# Mutating a nanobody against a bacterial response regulator

An arginine stands out from a helix at this site, its long, charged side chain next to a small alanine. It belongs to the target, a two-component response regulator from Enterobacteriaceae, possibly just one domain of it. All structures here are predictions, and every effect is judged from a computed interface, not measured.

Target: MKKFSSPSPVIRIGHFELNEPAAQISWFDTPLTLTRYEFLLLKTLLKSPGRVWSRQQLMDSVWEDAQDTYDRTIDTHIKTLRAKLRAINPDLSPINTHRGMGYSLRGL

Starting nanobody: EVQLVESGGGLVQAGGSLRLSCAASGSISSFEIMGWYRQAPGKQRVVVASILSDGITFYSNSVKGRFTISRDNAKNTVYLQMNSLKPEDTAVYYCWLIDFGLNRYWGQGTQVTVSS

Structure prediction before any mutation:
């Protein structure tokens, strides 16, 4: 039987904190205001730091099988995520574009 | 070319209030992000508050509940209402703006001094 009181559910990657049960990501100790798709996208990137994800790989990971409401591109969600990260720390750009290949996130 | 005009700083007693403003003029007509950072003597600069074009706001924990950021897009102006000021709020406050092309702009700074 798993003891819930022992390990913290919060995972730290650089200045990010991921609290998966609370569906919350913080950047520089500031909670981000994220849509459901922005949260899932950023979580996917955070769980494999440095991995280059194609647009299709991100779509598959974020929209696995419950997707009757999909109407925006990965590029649109990356754009809004970047704006929210910039609003908290304008000096860092942790989401990288790999022209012709996709996106990655580096732990900062 | 973009020019930033900051105003509203000064000396105030603890518990007092100040309102900072920063107006942008020049060739850029709209901004994605407007905000304020501050730098106290001997410390690194930190973002205090920011506001996106759709009205989403972010505050550092040290000012949350005391400071209110707002923007007037028609005037390209960002405001910081600072209430319940504390001596640890003493710093140079800089406005910063990011346009939709991701160019960054910041002002010369305005001194805020909070005496006990």
């Amino acid at each position: 039987m798993k003891k819930f009181s022992s390990p913290s559910p919060v995972i730290r990657i650089g200045h990010f904190e991921l609290n998966e049960p609370a569906a919350q990501i913080s950047w520089f100790d500031t909670p981000l205001t994220l849509t459901r798709y922005e949260f899932l996208l950023l979580k996917t990137l955070l769980k494999s730091p440095g991995r280059v994800w194609s647009r299709q790989q991100l779509m598959d990971s974020v929209w696995e099988d419950a997707q009757d409401t999909y109407d925006r591109t990965i590029d649109t969600h990356i754009k809004t995520l970047r704006a929210k990260l910039r609003a908290i720390n304008p000096d860092l750009s942790p989401i990288n574009t790999h022209r012709g290949m996709g996106y990655s996130l580096r732990g900062l | 070319e973009v020019q930033l005009v900051e105003s509203g700083g000064g000396l105030v007693q603890a518990g007092g209030s100040l309102r900072l403003s920063c107006a942008a003029s020049g060739s850029i007509s709209s901004f994605e992000i407007m905000g304020w950072y501050r730098q106290a003597p001997g410390k690194q600069r930190v973002v205090v508050a920011s506001i996106l074009s759709d009205g989403i706001t972010f505050y550092s924990n040290s000012v949350k509940g005391r400071f209110t950021i707002s923007r007037d897009n028609a005037k390209n102006t960002v405001y910081l209402q600072m209430n319940s000021l504390k001596p640890e709020d003493t710093a140079v406050y800089y406005c910063w703006l990011i346009d939709f092309g991701l160019n960054r702009y910041w002002g010369q700074g305005t001194q805020v001094t909070v005496s006990s």

Numbering is sequential along each chain, not by an antibody scheme. The target's helix presents A83, K84, R86, A87 and I88, flanked by loops at 28–33 and 90–91. Each step mutates the binder and compares it with the parent, the best design so far.

## Step 1: Y59Q and I98W

What follows from glutamine in CDR2 and tryptophan in CDR3?

Result: The pair is predicted to be severely damaging. Originally, Y59 only grazes target T30, and I98 grazes target R86 and P90. The mutant has no reliably modelled complex. Tryptophan may be too bulky, but neither mutation is tested alone.

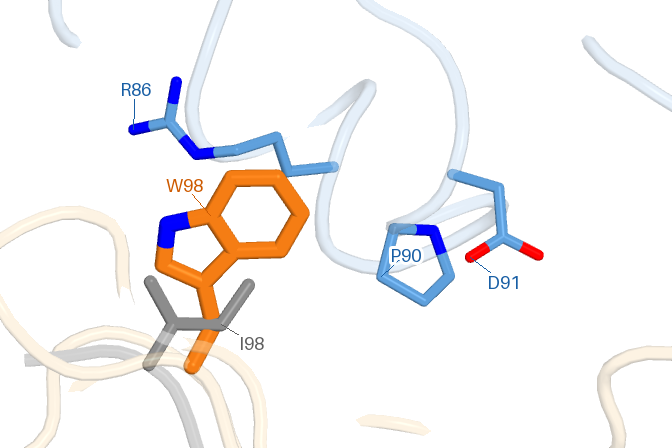
I98W near target R86, P90 and D91, with the old side chain gray, the new one orange and target residues blue. Each close-up shows one of several predicted models, with close polar atoms joined by dashes; some don't hold up in repeat predictions, and the text doesn't count them.

## Step 2: I33L

Can leucine replace this CDR1 isoleucine?

Result: The calculation strongly disfavors it. I33 rests against target A83, R86 and A87, whereas L33 yields no dependable placement. The two residues are isomers, so the position of the branch probably matters more than hydrophobicity alone.

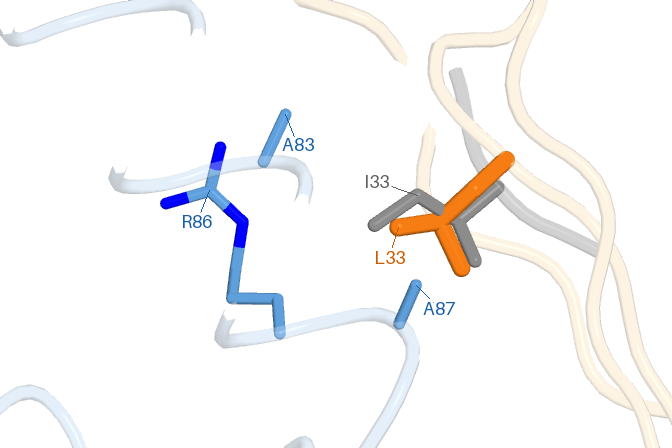
I33L beside target A83, R86 and A87.

## Step 3: I33D and L52E

How do acids fare in CDR1 and CDR2?

Result: They are predicted to impair binding greatly. Both original residues lean on target A83, and the mutant cannot be docked with confidence. Although target K84 and R86 are positive, carboxylates probably suit the neighboring alanine methyl groups poorly.

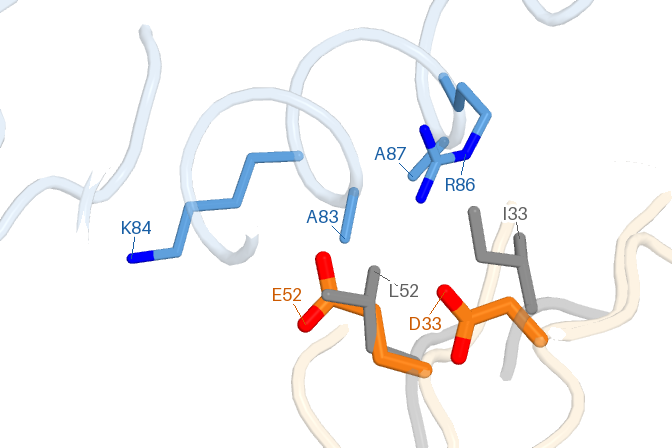
I33D and L52E, laid onto the parent's pose, near target A83, K84, R86 and A87.

## Step 4: I33L and F58L

What if leucine also replaces a CDR2 phenylalanine?

Result: This combination is heavily disfavored too. The parent's F58 spans target T30, K84, A87 and I88, but the mutant's placement is uncertain. Since I33L alone does comparable harm, the effect of losing the ring remains unknown.

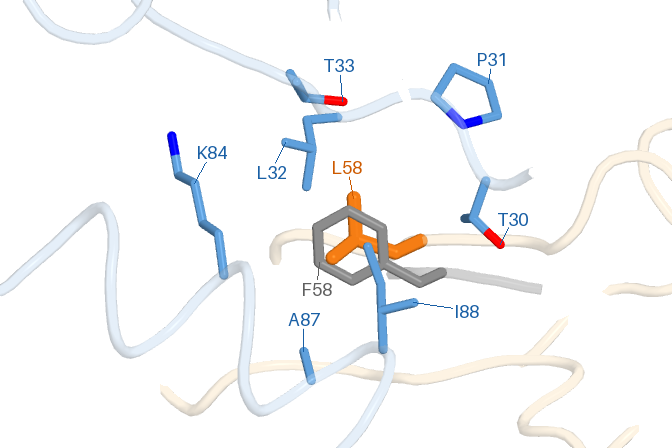
F58L among target T30, P31, L32, T33, K84, A87 and I88.

## Step 5: I33Y and I56W

What do aromatic rings do in CDR1 and CDR2?

Result: Predicted binding suffers badly. In the parent, I33 fits against the target helix and I56 just brushes target K84. No trustworthy complex emerges with the rings. Crowding is plausible, at either position or both.

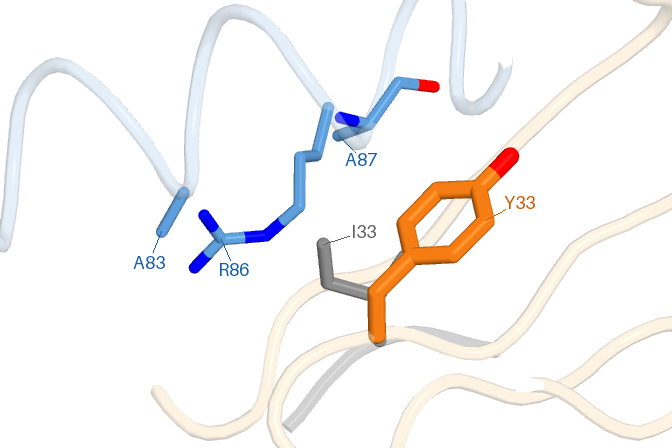
I33Y, laid onto the parent's pose, beside target A83, R86 and A87.

## Step 6: I56T and I98Q

What happens when isoleucines in CDR2 and CDR3 become polar?

Result: The pair is predicted to be advantageous, and this design becomes the parent. Both isoleucines made only glancing contacts. Now T56 sits against target T33, and Q98 hydrogen-bonds to target R86, whose guanidinium is a natural donor to an amide oxygen.

Elsewhere, binder Y37 gains a hydrogen bond to the backbone of target I88, binder F58 reaches target T33, and binder N61 forms a backbone-to-backbone hydrogen bond with target D29. Binder E32 and L52 ease away from target A83. The nanobody seems to settle differently, and the credit cannot be divided between the mutations.

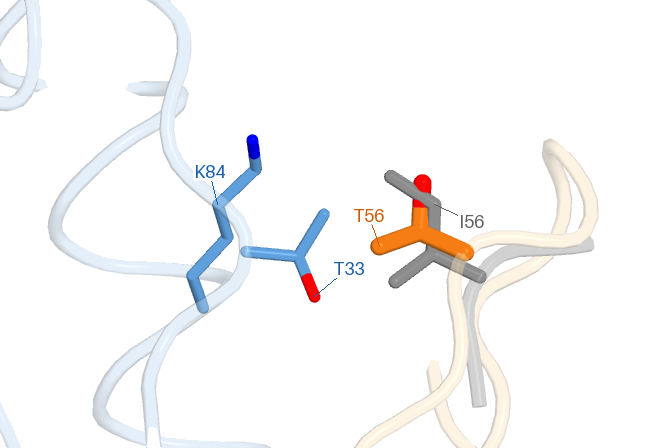
I56T near target T33 and K84.

## Step 7: L52V and Y59D

How does CDR2 respond to a shorter hydrophobe and an acid?

Result: The calculation disfavors them by a wide margin. V52 presses on target K84, which L52 only skimmed, and D59 grazes target T30 but no longer P31. Binder E32 and I33 gain contact with target A83. However, the Y37 hydrogen bond disappears, as does the packing of binder V47 on target I88 and binder F58 on target T33. These losses may outweigh the gains.

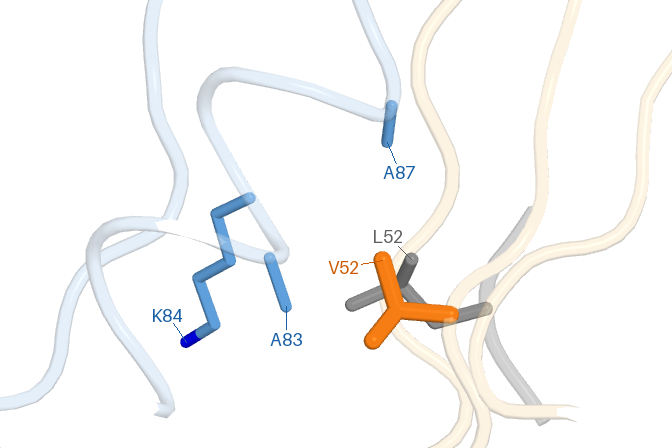
L52V near target A83, K84 and A87.

## Step 8: T56N and Y59G

What about asparagine and glycine in CDR2?

Result: Together they are predicted to be very damaging. The parent's T56 contacts target T33, and Y59 lightly touches target T30 and P31. The mutant finds no convincing orientation. Y59 might support the binder's own structure, but it is never mutated alone.

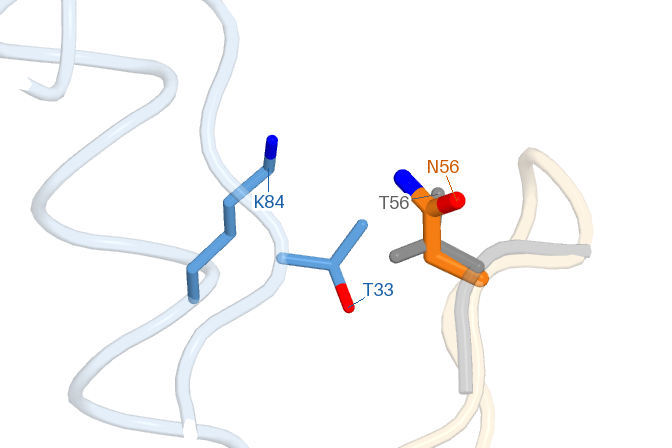
T56N near target T33 and K84.

## Step 9: S30G

Does removing this CDR1 side chain matter?

Result: It is predicted to be tolerated, with essentially no change, so the parent keeps S30. Neither serine nor glycine holds a lasting contact with the target, consistent with a peripheral position.

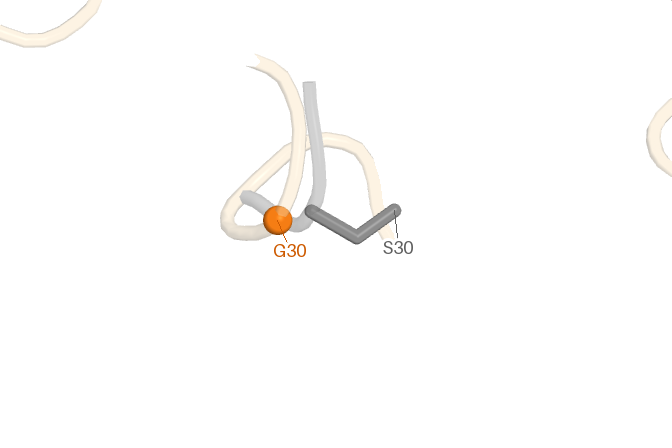
S30G, with no target residue close enough to draw.

## Step 10: R104N

What is the effect of trading a CDR3 arginine for asparagine?

Result: R104N is predicted to improve binding and is carried forward. R104 forms a salt bridge with target D91, lies against target P90 and hydrogen-bonds to its backbone. N104 keeps none of this, but binder W106 now meets target P90 and binder L52 meets target K84. Exposed salt bridges often contribute little, and this one may be worth less than the new packing.

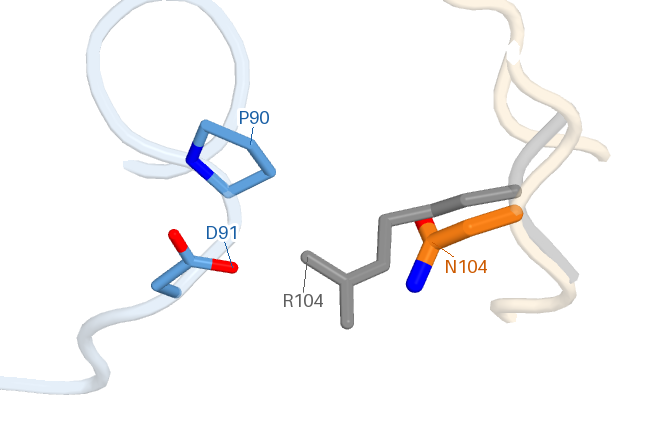
R104N near target P90 and D91.

## Step 11: S50R

How does arginine do in place of this CDR2 serine?

Result: It is sharply disfavored by the calculation. S50 nestles against target A87 and hydrogen-bonds to its backbone, while R50 leaves the complex poorly defined. So close an approach probably leaves no room for a long side chain.

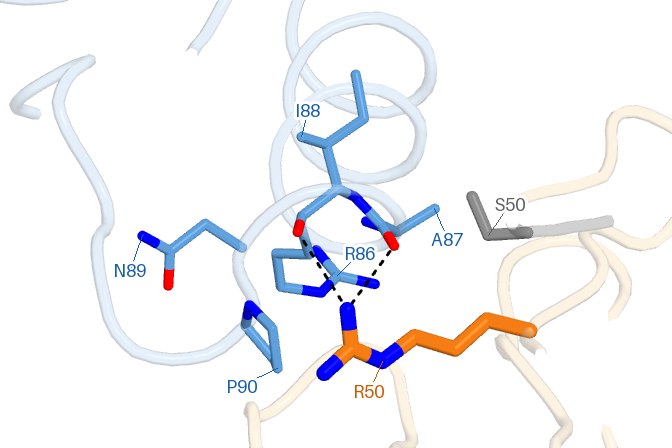
S50R near target R86, A87, I88, N89 and P90.

## Step 12: S50L and T56S

What about leucine at 50, with serine at 56?

Result: The predicted damage is large. Leucine lacks the hydroxyl that S50 offers target A87, and serine lacks a methyl that may help T56 meet target T33. With no credible docking, the cause cannot be pinned on either.

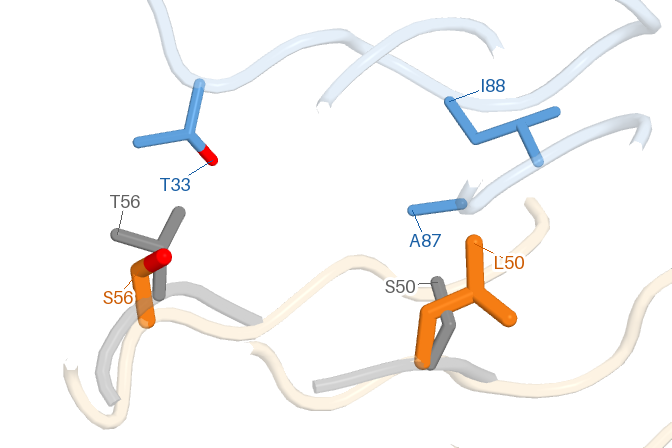
S50L and T56S, laid onto the parent's pose, near target T33, A87 and I88.

## Step 13: S50W and W96Q

Can a tryptophan be added to CDR2 while one leaves CDR3?

Result: The exchange is predicted to impair binding severely. The parent's W96 lies against target R86 and P90, and the mutant has no reliable placement. Losing that ring may contribute, though all three larger replacements of S50 are consistent with limited space beside target A87.

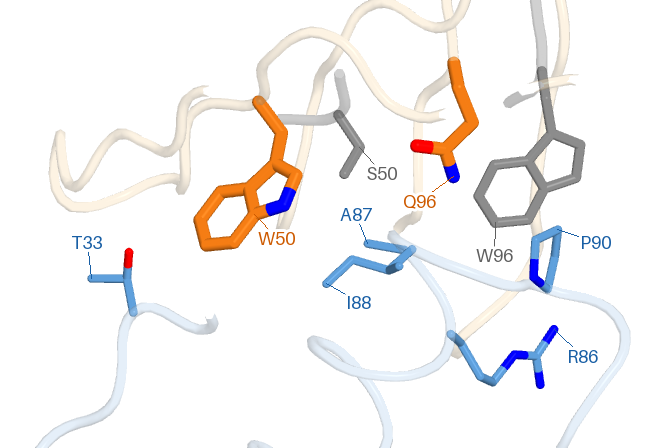
S50W and W96Q near target T33, R86, A87, I88 and P90.

## Step 14: L102I and N104S

What do two conservative CDR3 mutations do?

Result: The calculation favors them, and both pass into the new parent. L102 touches target R86, but I102 has no persistent target contact, and neither has N104 or S104. The contacts do not explain the gain.

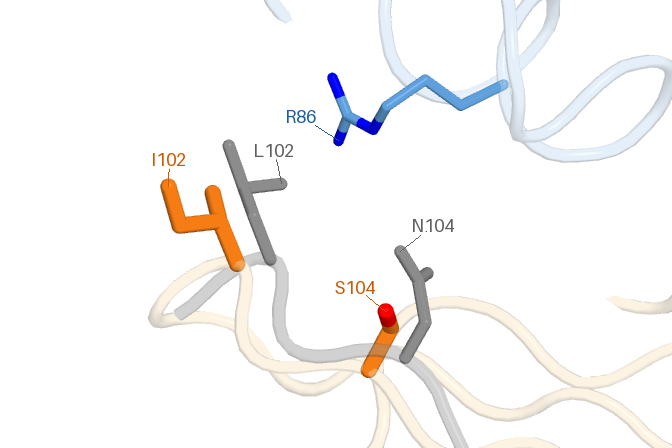
L102I and N104S near target R86.

## Step 15: I33V

Can valine, one carbon shorter, stand in for isoleucine?

Result: I33V is predicted to be highly damaging. Valine keeps target A83 and A87 but loses R86. Binder E32 gains contact with target A83, while binder N61 loses its backbone-to-backbone bond with target D29. Taken with I33L, this suggests that both isoleucine's length and its branching matter.

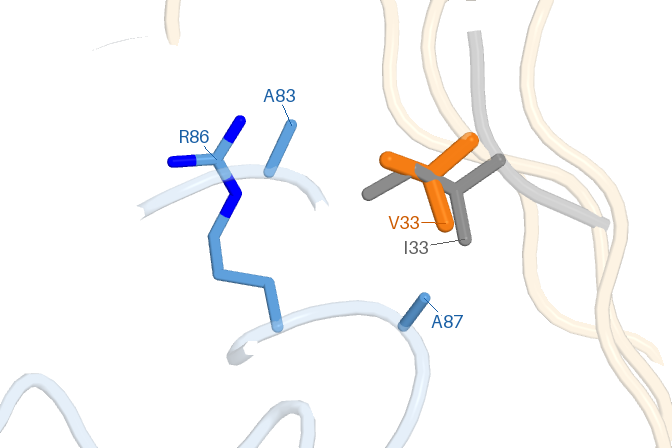
I33V beside target A83, R86 and A87.

## Step 16: S30N and S104V

What happens when serines in CDR1 and CDR3 grow slightly?

Result: The pair is strongly disfavored, and the parent stays. Neither serine steadily contacts the target, yet the mutant cannot be placed reliably. The contacts offer no explanation.

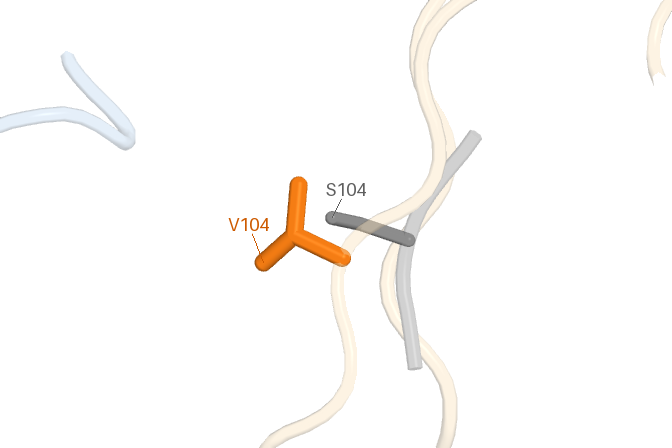
S104V, with no target residue close enough to draw.

## The best design

The step 14 design carries I56T, I98Q, L102I and R104S. It is predicted to be far better than the start, with a confidently modelled interface.

Final nanobody: EVQLVESGGGLVQAGGSLRLSCAASGSISSFEIMGWYRQAPGKQRVVVASILSDGTTFYSNSVKGRFTISRDNAKNTVYLQMNSLKPEDTAVYYCWLQDFGINSYWGQGTQVTVSS

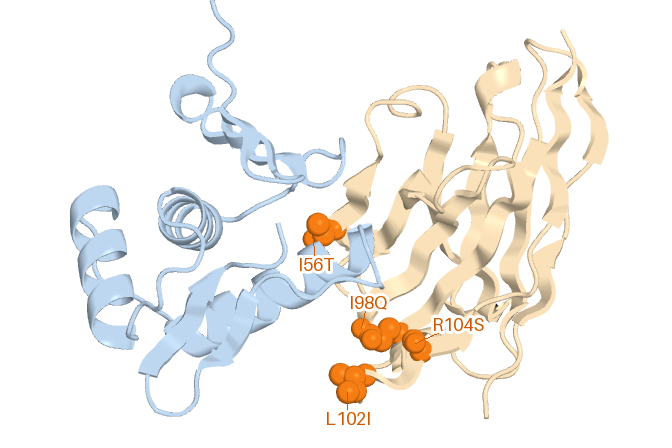
The final complex, with the target pale blue, the binder pale orange and side chains that differ from the start as orange spheres.

## What this target wants

The predictions favor a close fit around target A87. The best-supported binder choices are isoleucine at 33, covering target A83, R86 and A87, and a small serine at 50, bonded to the A87 backbone. Target R86 takes polar partners: a salt bridge from binder E32 and a hydrogen bond from Q98.

The remaining positions rest on modelled contacts rather than single mutations. Aromatic F58 bridges the target's helix and its L32–T33 loop segment, while aromatic Y37, W96 and W106 gather at target P90, with Y37 also bonding to the A87 backbone. Binder V47, L52 and T56 meet target I88, K84 and T33 respectively, and N61 bonds to the backbone of target D29.

The calculations favor asparagine or serine at binder position 104, even without the salt bridge to target D91. They argue against reshaping I33 or enlarging S50 and, less directly, against replacing Y59 or adding tryptophan at 56 or 98.